# Shaping a minibinder against an ABM domain protein

The target is an ABM domain-containing protein from a Chloroflexota bacterium. Its site combines a helical stretch with neighbouring beta strands, offering hydrophobic side chains, charges and exposed backbone.

Target sequence: MYIVIRSYDLIPGTREEFIQRVQERLVPLLNHVPGFRAFTLMEAGDNNVTFISTFNKFADAKASARLTQEWHTEHLNVFIQEYTRIAAGEVRVQQAWGVV

Starting 93-residue binder: GLPFNANKIVKEAFEKYGIDIEKALSKKGYLKKEAKKIAKLGIKLIKKKGIKILSKEQEKIYLRILLNQVYEYLFMFKLENNLPGALDLKLKR

Structure prediction before any mutation:
Amino acid sequence: MYIVIRSYDLIPGTREEFIQRVQERLVPLLNHVPGFRAFTLMEAGDNNVTFISTFNKFADAKASARLTQEWHTEHLNVFIQEYTRIAAGEVRVQQAWGVV
Amino acid sequence: GLPFNANKIVKEAFEKYGIDIEKALSKKGYLKKEAKKIAKLGIKLIKKKGIKILSKEQEKIYLRILLNQVYEYLFMFKLENNLPGALDLKLKR
Repeated sequence: MYIVIRSYDLIPGTREEFIQRVQERLVPLLNHVPGFRAFTLMEAGDNNVTFISTFNKFADAKASARLTQEWHTEHLNVFIQEYTRIAAGEVRVQQAWGVV
Repeated sequence: GLPFNANKIVKEAFEKYGIDIEKALSKKGYLKKEAKKIAKLGIKLIKKKGIKILSKEQEKIYLRILLNQVYEYLFMFKLENNLPGALDLKLKR
């Protein structure tokens, strides 16, 4: 199990359009990635969002990033003021109960 | 769209600049400074390719896009080379 994380400060006033585009366009792309398990978009203050993506294996996370890189550049970058965090790593402990 | 491929521009900028990516990924203050330098090199590469930047405002937009692409390139480098960990890219929160 592997997690990748991206956090962004968004251009002020674009948060709702950003979230809508993620939900309507990015999430369907991720659902077609082999080994994709979960995607979470978290609001972390005014105009900051965090993407958390979970995959079966490291290789699946790598393949997902390759498949979505150009789309992210073309369709999300216009909303991003700057990246604030990037993270990736193996899941050592996971507990989940139901679908949230 | 953009009159350039941001991914290709940033890749070329990294190759010309010769940054030690593993060192950059391990020191957050070093990373942000070097990322800005690479993004600025990207602007120079765009101009060398004959792509016109029509205003200071357009140049600021392109610089922002290139800086974001630098961070995306570094993220891809972490995945390609199995370099786990977290990088806080904002100096103050």

The binder initially engages mainly through helix 4 and the loop after it. All structures and outcomes here are computed predictions about the interface, not measurements. Residues belong to the binder unless marked as the target's.

## Variant 1

What do F75D, M76A and E80Q do to complex formation? It is predicted to be disfavoured, so the starting design stays.

No reliable pose emerges. Originally, F75 rests against target V4, R6 and I86, M76 against target A65 and R66, and E80 pairs with target R66. Burying a charge in place of a ring while trimming methionine plausibly costs hydrophobic packing.

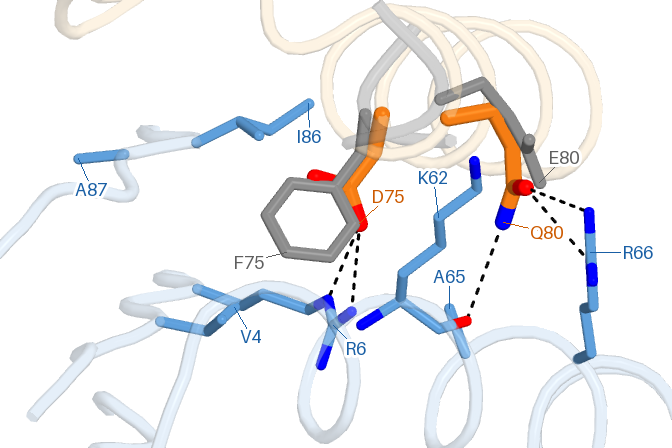
F75D and E80Q near target V4, R66 and I86, with old side chains gray, new ones orange and target residues blue. Dashes in these pictures mark polar contacts in a single prediction; a bond that most other predictions lack is treated as absent in the text.

## Variant 2

Would one anticipate weaker predicted binding with N7T, L79Y and E80K? No, comparable binding is expected, and the changes are dropped.

T7 lacks asparagine's hydrogen bonds to target Q69 and E70, and K80 loses the salt bridge to target R66. The larger Y79 settles against target F58, A61 and K62, which may compensate.

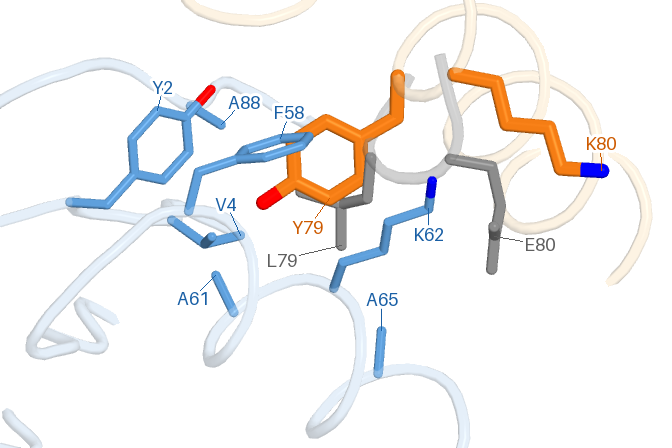
L79Y and E80K near target F58, A61 and K62.

## Variant 3

Should I expect E80T and N82I to leave binding intact or change it? They are predicted to leave it intact, and neither is kept.

The salt bridge to target R66 disappears, and position 82 loosens from target F58, which L79 and P84 now cover. That bridge appears dispensable, as exposed charge pairs often are.

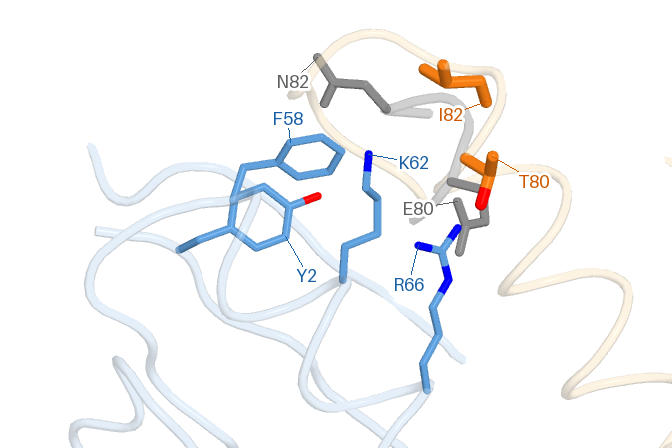
E80T and N82I near target F58, K62 and R66.

## Variant 4

If you tried Y71L, E72A and F75Y, what would you anticipate? A decline in predicted binding, so the starting design stays.

L71 still meets target Y83, but A72 cannot reproduce glutamate's salt bridge to target R6 or hydrogen bond to target Y83. Y75 holds target V4 and I86 while releasing target R6. Losing both contacts with that arginine may explain the decline.

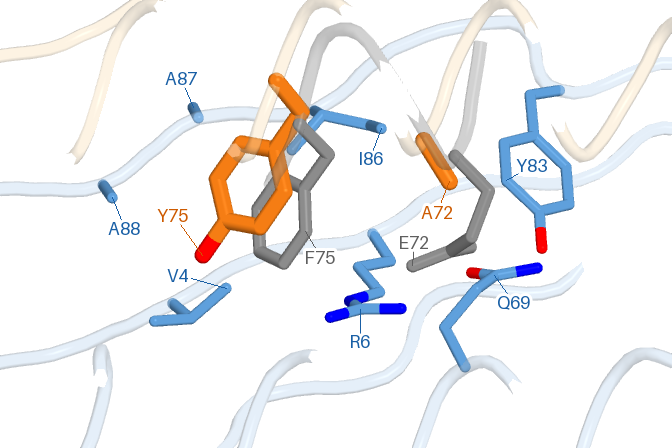
F75Y and E72A near target V4, R6, Y83 and I86.

## Variant 5

Is a variant with R64L, L79R and E80K worth synthesizing for tighter predicted binding? No, it is expected to bind far worse and is discarded.

Its pose is uncertain. Leucine cannot make R64's hydrogen bonds to the backbone of target N77 and I80, and R79 would bring positive charge near target F58 and K62. Either could hurt, whereas E80K is tolerated in variant 2.

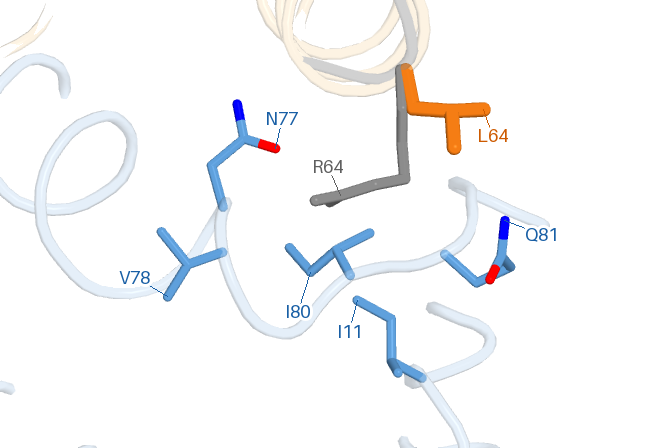
R64L, laid onto the earlier design's pose, near target N77, I80 and Q81.

## Variant 6

How do E72V and F75V affect complex formation? It is predicted to be disfavoured, and both are dropped.

V72 touches target Q69 and Y83 but gives up glutamate's polar bonds. V75 reaches only target I86, where phenylalanine also spans target V4 and R6. Valine seems too short here, and its branching suits helices poorly.

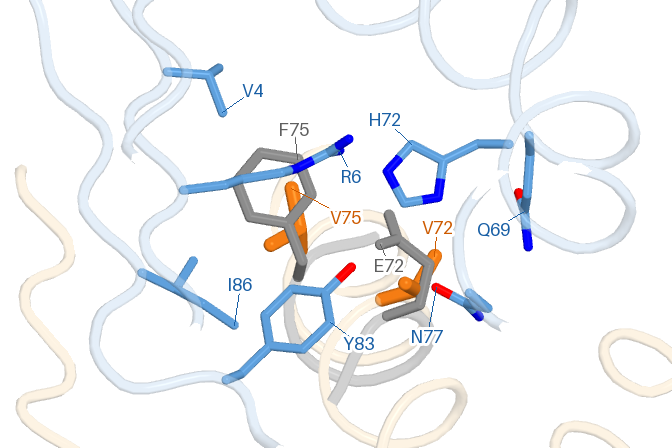
F75V and E72V near target V4, R6, Y83 and I86.

## Variant 7

Would one anticipate weaker predicted binding with R64L, E72T and L87Q? Yes, binding is predicted to be much weaker, so none is kept.

The binder cannot be placed with confidence. The changes remove R64's backbone-binding group, E72's charge opposite target R6, and L87's hydrophobic surface against target I86. Weakening three separate anchors is probably too much.

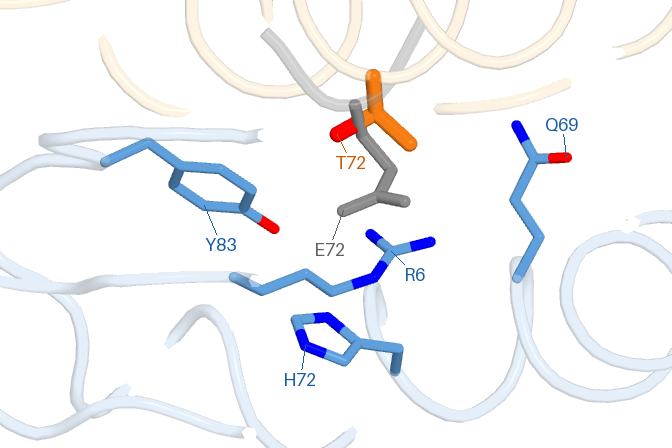
E72T near target R6, H72 and Y83.

## Variant 8

Should I expect I65P and P84S to alter binding? No, predicted binding is about the same, and the starting design stays.

Position 65 hydrogen-bonds to target N77 through its backbone, and proline preserves that bond. Position 84 only grazes the target before and after, so little seems at stake.

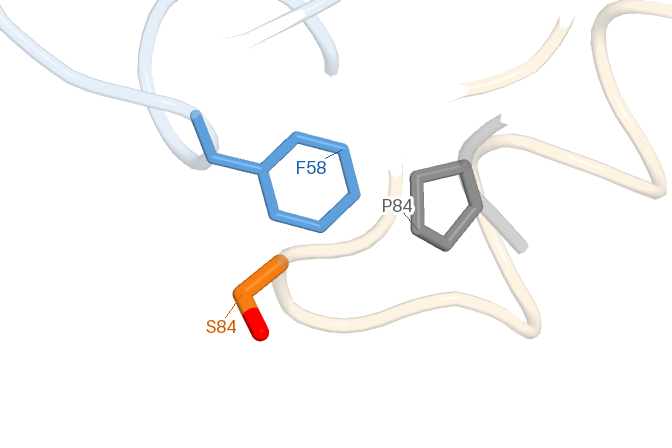
P84S near target F58, with the old binder laid onto the new pose.

## Variant 9

If you tried F75D, P84L and A86Y, what would you anticipate? A large decline in predicted binding, so all are discarded.

No dependable pose is found. P84 and A86 have only glancing contacts to lose, though bulkier replacements could crowd the loop. As in variant 1, aspartate looks ill suited to hydrophobic target V4 and I86.

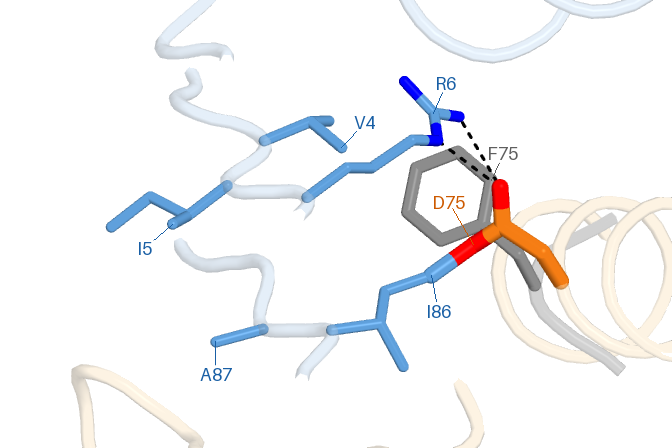
F75D near target V4, R6 and I86.

## Variant 10

Is a variant with M76Y, E80D and L87F worth making for tighter predicted binding? Probably not; modelled binding looks unchanged, and it is set aside.

Y76 lies against target A65 and Q69 and hydrogen-bonds to the former's backbone. D80 exchanges the salt bridge for a backbone bond to target K62, while F87 touches target I86 without the old backbone bond. Gains and losses apparently cancel.

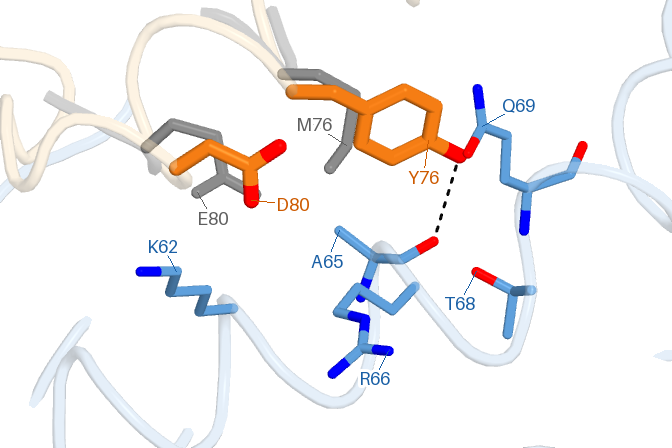
M76Y and E80D near target K62, A65, R66 and Q69.

## Variant 11

What do L63A, M76N and P84S do to complex formation? They are predicted to leave it unaffected and are not kept.

Position 63 has no lasting target contact either way. N76 trades packing on target A65 and R66 for a hydrogen bond to target Q69, and S84 meets target F58. Position 76 evidently need not be hydrophobic.

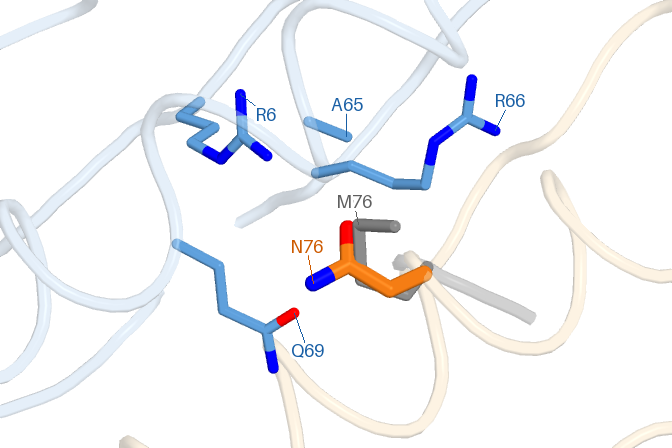
M76N near target A65, R66 and Q69.

## Variant 12

Would one anticipate weaker predicted binding with D88Y and L89M? No, comparable binding is expected, and the starting design stays.

Y88 replaces a salt bridge to target R85 with packing. M89 keeps the backbone bond to target T84 and extends along target Y83 through I86, perhaps offsetting packing lost elsewhere.

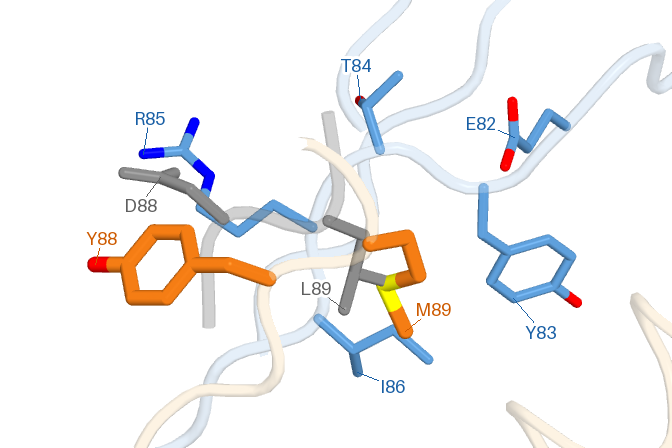
L89M and D88Y near target Y83, T84, R85 and I86.

## Variant 13

Should I expect Q69M, L79F and D88L to leave binding intact or change it? The prediction leaves it intact, and none is kept.

F79 fits among target Y2, F58, A61, K62 and A65, which leucine only brushes. However, M69 loses the hydrogen bond to target T73, and L88 the salt bridge to target R85. Added packing may simply repay those polar losses.

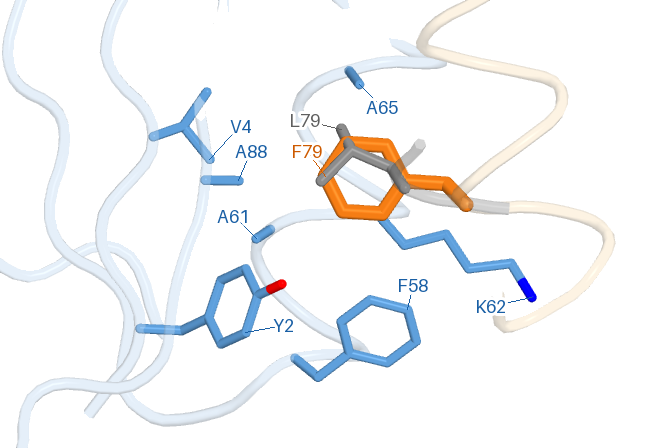
L79F near target Y2, F58, A61, K62 and A65.

## Variant 14

If you tried A6Q, E80D and P84S, what would you anticipate? An improvement in predicted binding, making this the best design so far.

Where alanine only skims target T73, Q6 packs against it and hydrogen-bonds to its backbone and to target N77. D80 retains the bridge to target R66, and S84 remains peripheral. The pose shifts, pairing the backbones of L87 and L89 with target A88 and I86. Glutamine's reach is a plausible contributor, though no variant isolates it.

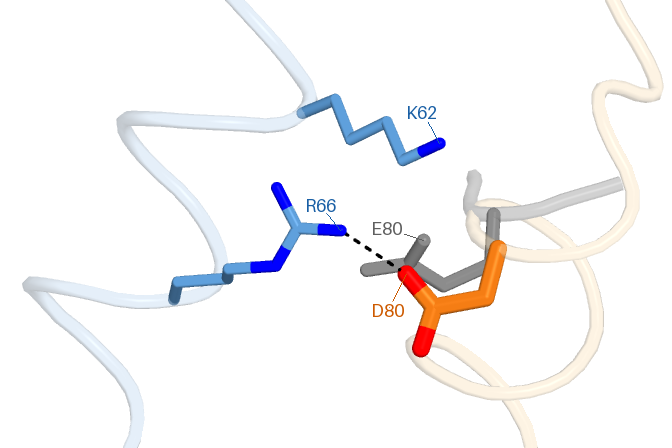
E80D near target K62 and R66.

## Variant 15

Are I65T, F75Y and L89V worth adding for tighter predicted binding? No, binding is expected to be far worse, so variant 14 stays.

T65 loses the backbone bond to target N77, Y75 loses contact with target A88, and V89 gives up both packing and backbone pairing with target I86. K92 also unpairs from target T84. A loosened loop and an awkwardly buried hydroxyl could both contribute.

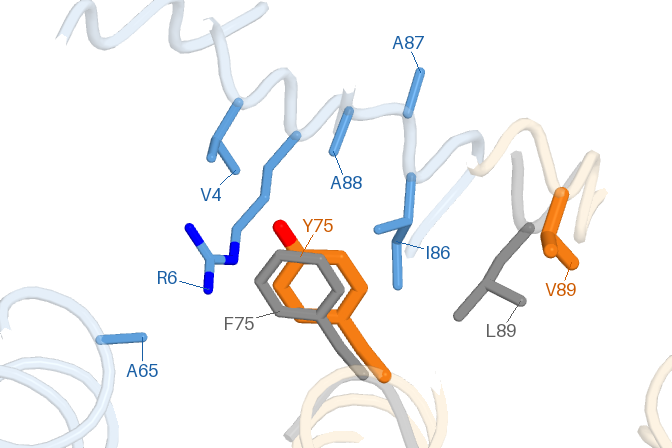
F75Y and L89V near target V4, R6, I86 and A88.

## Variant 16

How do I65R, L83P and L87I affect complex formation? It is predicted to be favoured, and all three are carried forward.

Isoleucine at 65 contributes a backbone bond, whereas arginine also lies along target N77 and V78 and hydrogen-bonds to the backbone of target T73. P83 still only brushes target F58, and I87 stays paired with target A88. The contacts suggest a benefit from arginine's long, polar-tipped side chain, without separating the three changes.

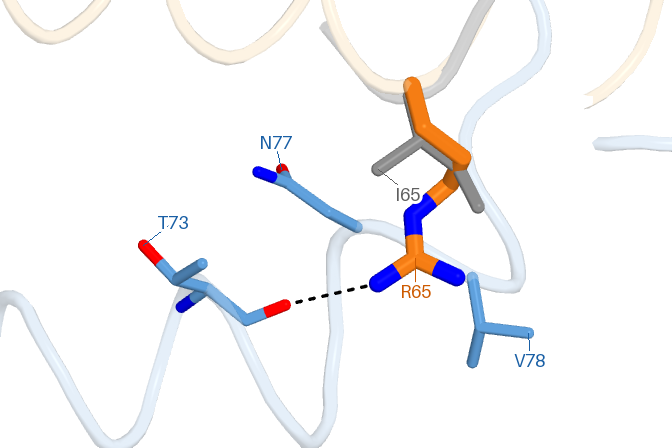
I65R near target T73, N77 and V78.

## Variant 17

Would a variant with G1S and N7I be expected to bind less well than the best design so far? No, better binding is predicted, and both are carried forward.

N7 has only fleeting contacts at this stage, while I7 packs against target Q69 and E70, probably using their side-chain carbons. S1 comes just within reach of target E74. Binder Q69 and E72 also gain packing on target T73 and H72, respectively, suggesting a snugger fit.

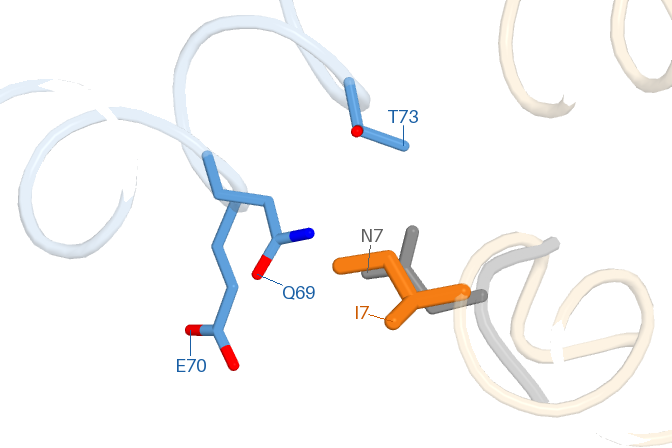
N7I near target Q69, E70 and T73.

## Variant 18

Should I expect A35S, M76Q and A86I to leave binding intact or change it? The predicted change is for the worse, so variant 17 stays.

Position 35 remains off the interface and 86 at its fringe. Q76 hydrogen-bonds to the backbone of target R66 but loses methionine's packing on target A65. Since variant 11 tolerates losing that packing, the contacts do not clearly explain this decline.

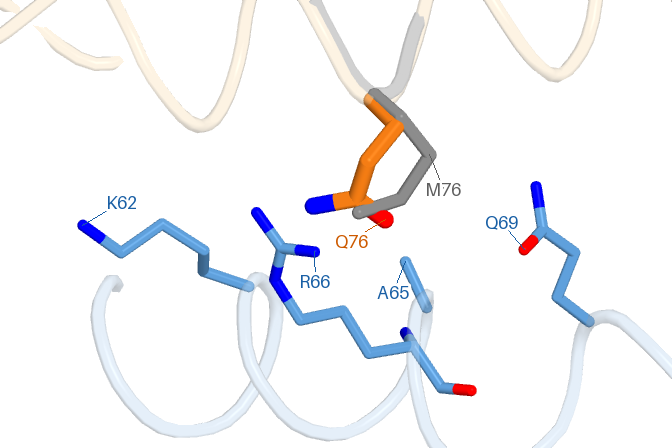
M76Q near target A65, R66 and Q69.

## Variant 19

If you tried R64V, Q69L and Y71L, what would you anticipate? A large decline in predicted binding, so none is kept.

The new side chains still touch target Q81, T73 and Y83, respectively. Gone are R64's hydrogen bonds to the backbone of target N77 and I80, and those from binder Q69 and R65 to target T73. Packing alone seems unable to replace this polar network.

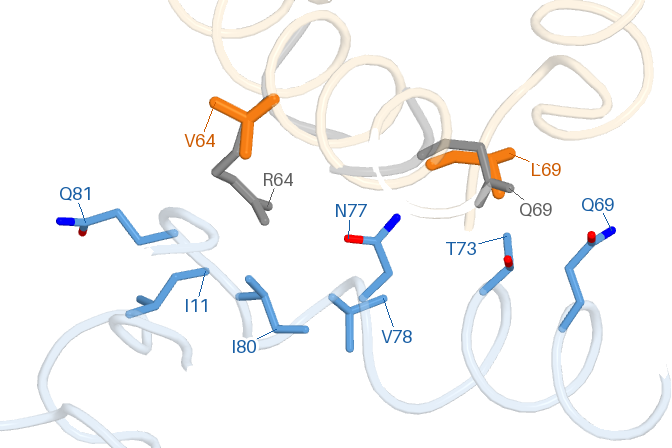
R64V and Q69L near target T73, N77, I80 and Q81.

## What the target wants

Variant 17 is the best overall, predicted to bind far better than the start. It carries G1S, A6Q, N7I, I65R, E80D, L83P, P84S and L87I.

Final sequence: SLPFNQIKIVKEAFEKYGIDIEKALSKKGYLKKEAKKIAKLGIKLIKKKGIKILSKEQEKIYLRRLLNQVYEYLFMFKLDNNPSGAIDLKLKR

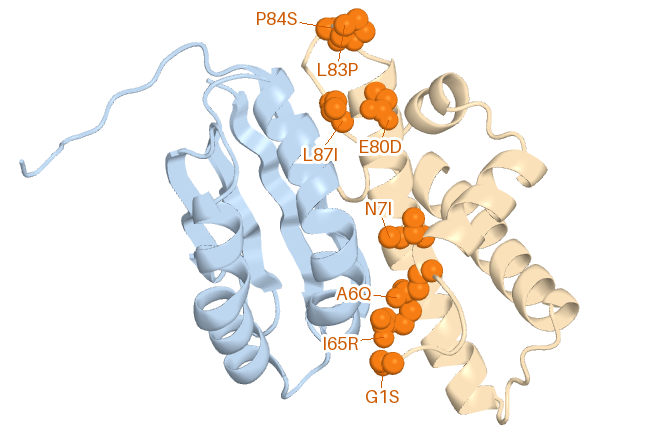
The final complex, with the target pale blue, the binder pale orange and changed side chains as orange spheres.

The predictions favour phenylalanine at 75 over target V4 and I86, glutamate at 72 opposite target R6, and tyrosine at 71 against target Y83. Around target T73, N77 and I80, they favour hydrogen-bonding side chains: Q6, R64, R65, N68 and Q69. Hydrophobic I7, M76 and L79 add packing, while I87 and L89 pair their backbones with the target's strand. Positions 79, 80, 84 and 88 accept several side chains.

The predictions argue against putting charge or a small residue at 75, removing the acid at 72, replacing R64 with a hydrophobic residue, or loosening the strand pairing. Every variant altering 64, 71, 72 or 75 fares worse, but changes always come in groups, so each position's role remains an inference.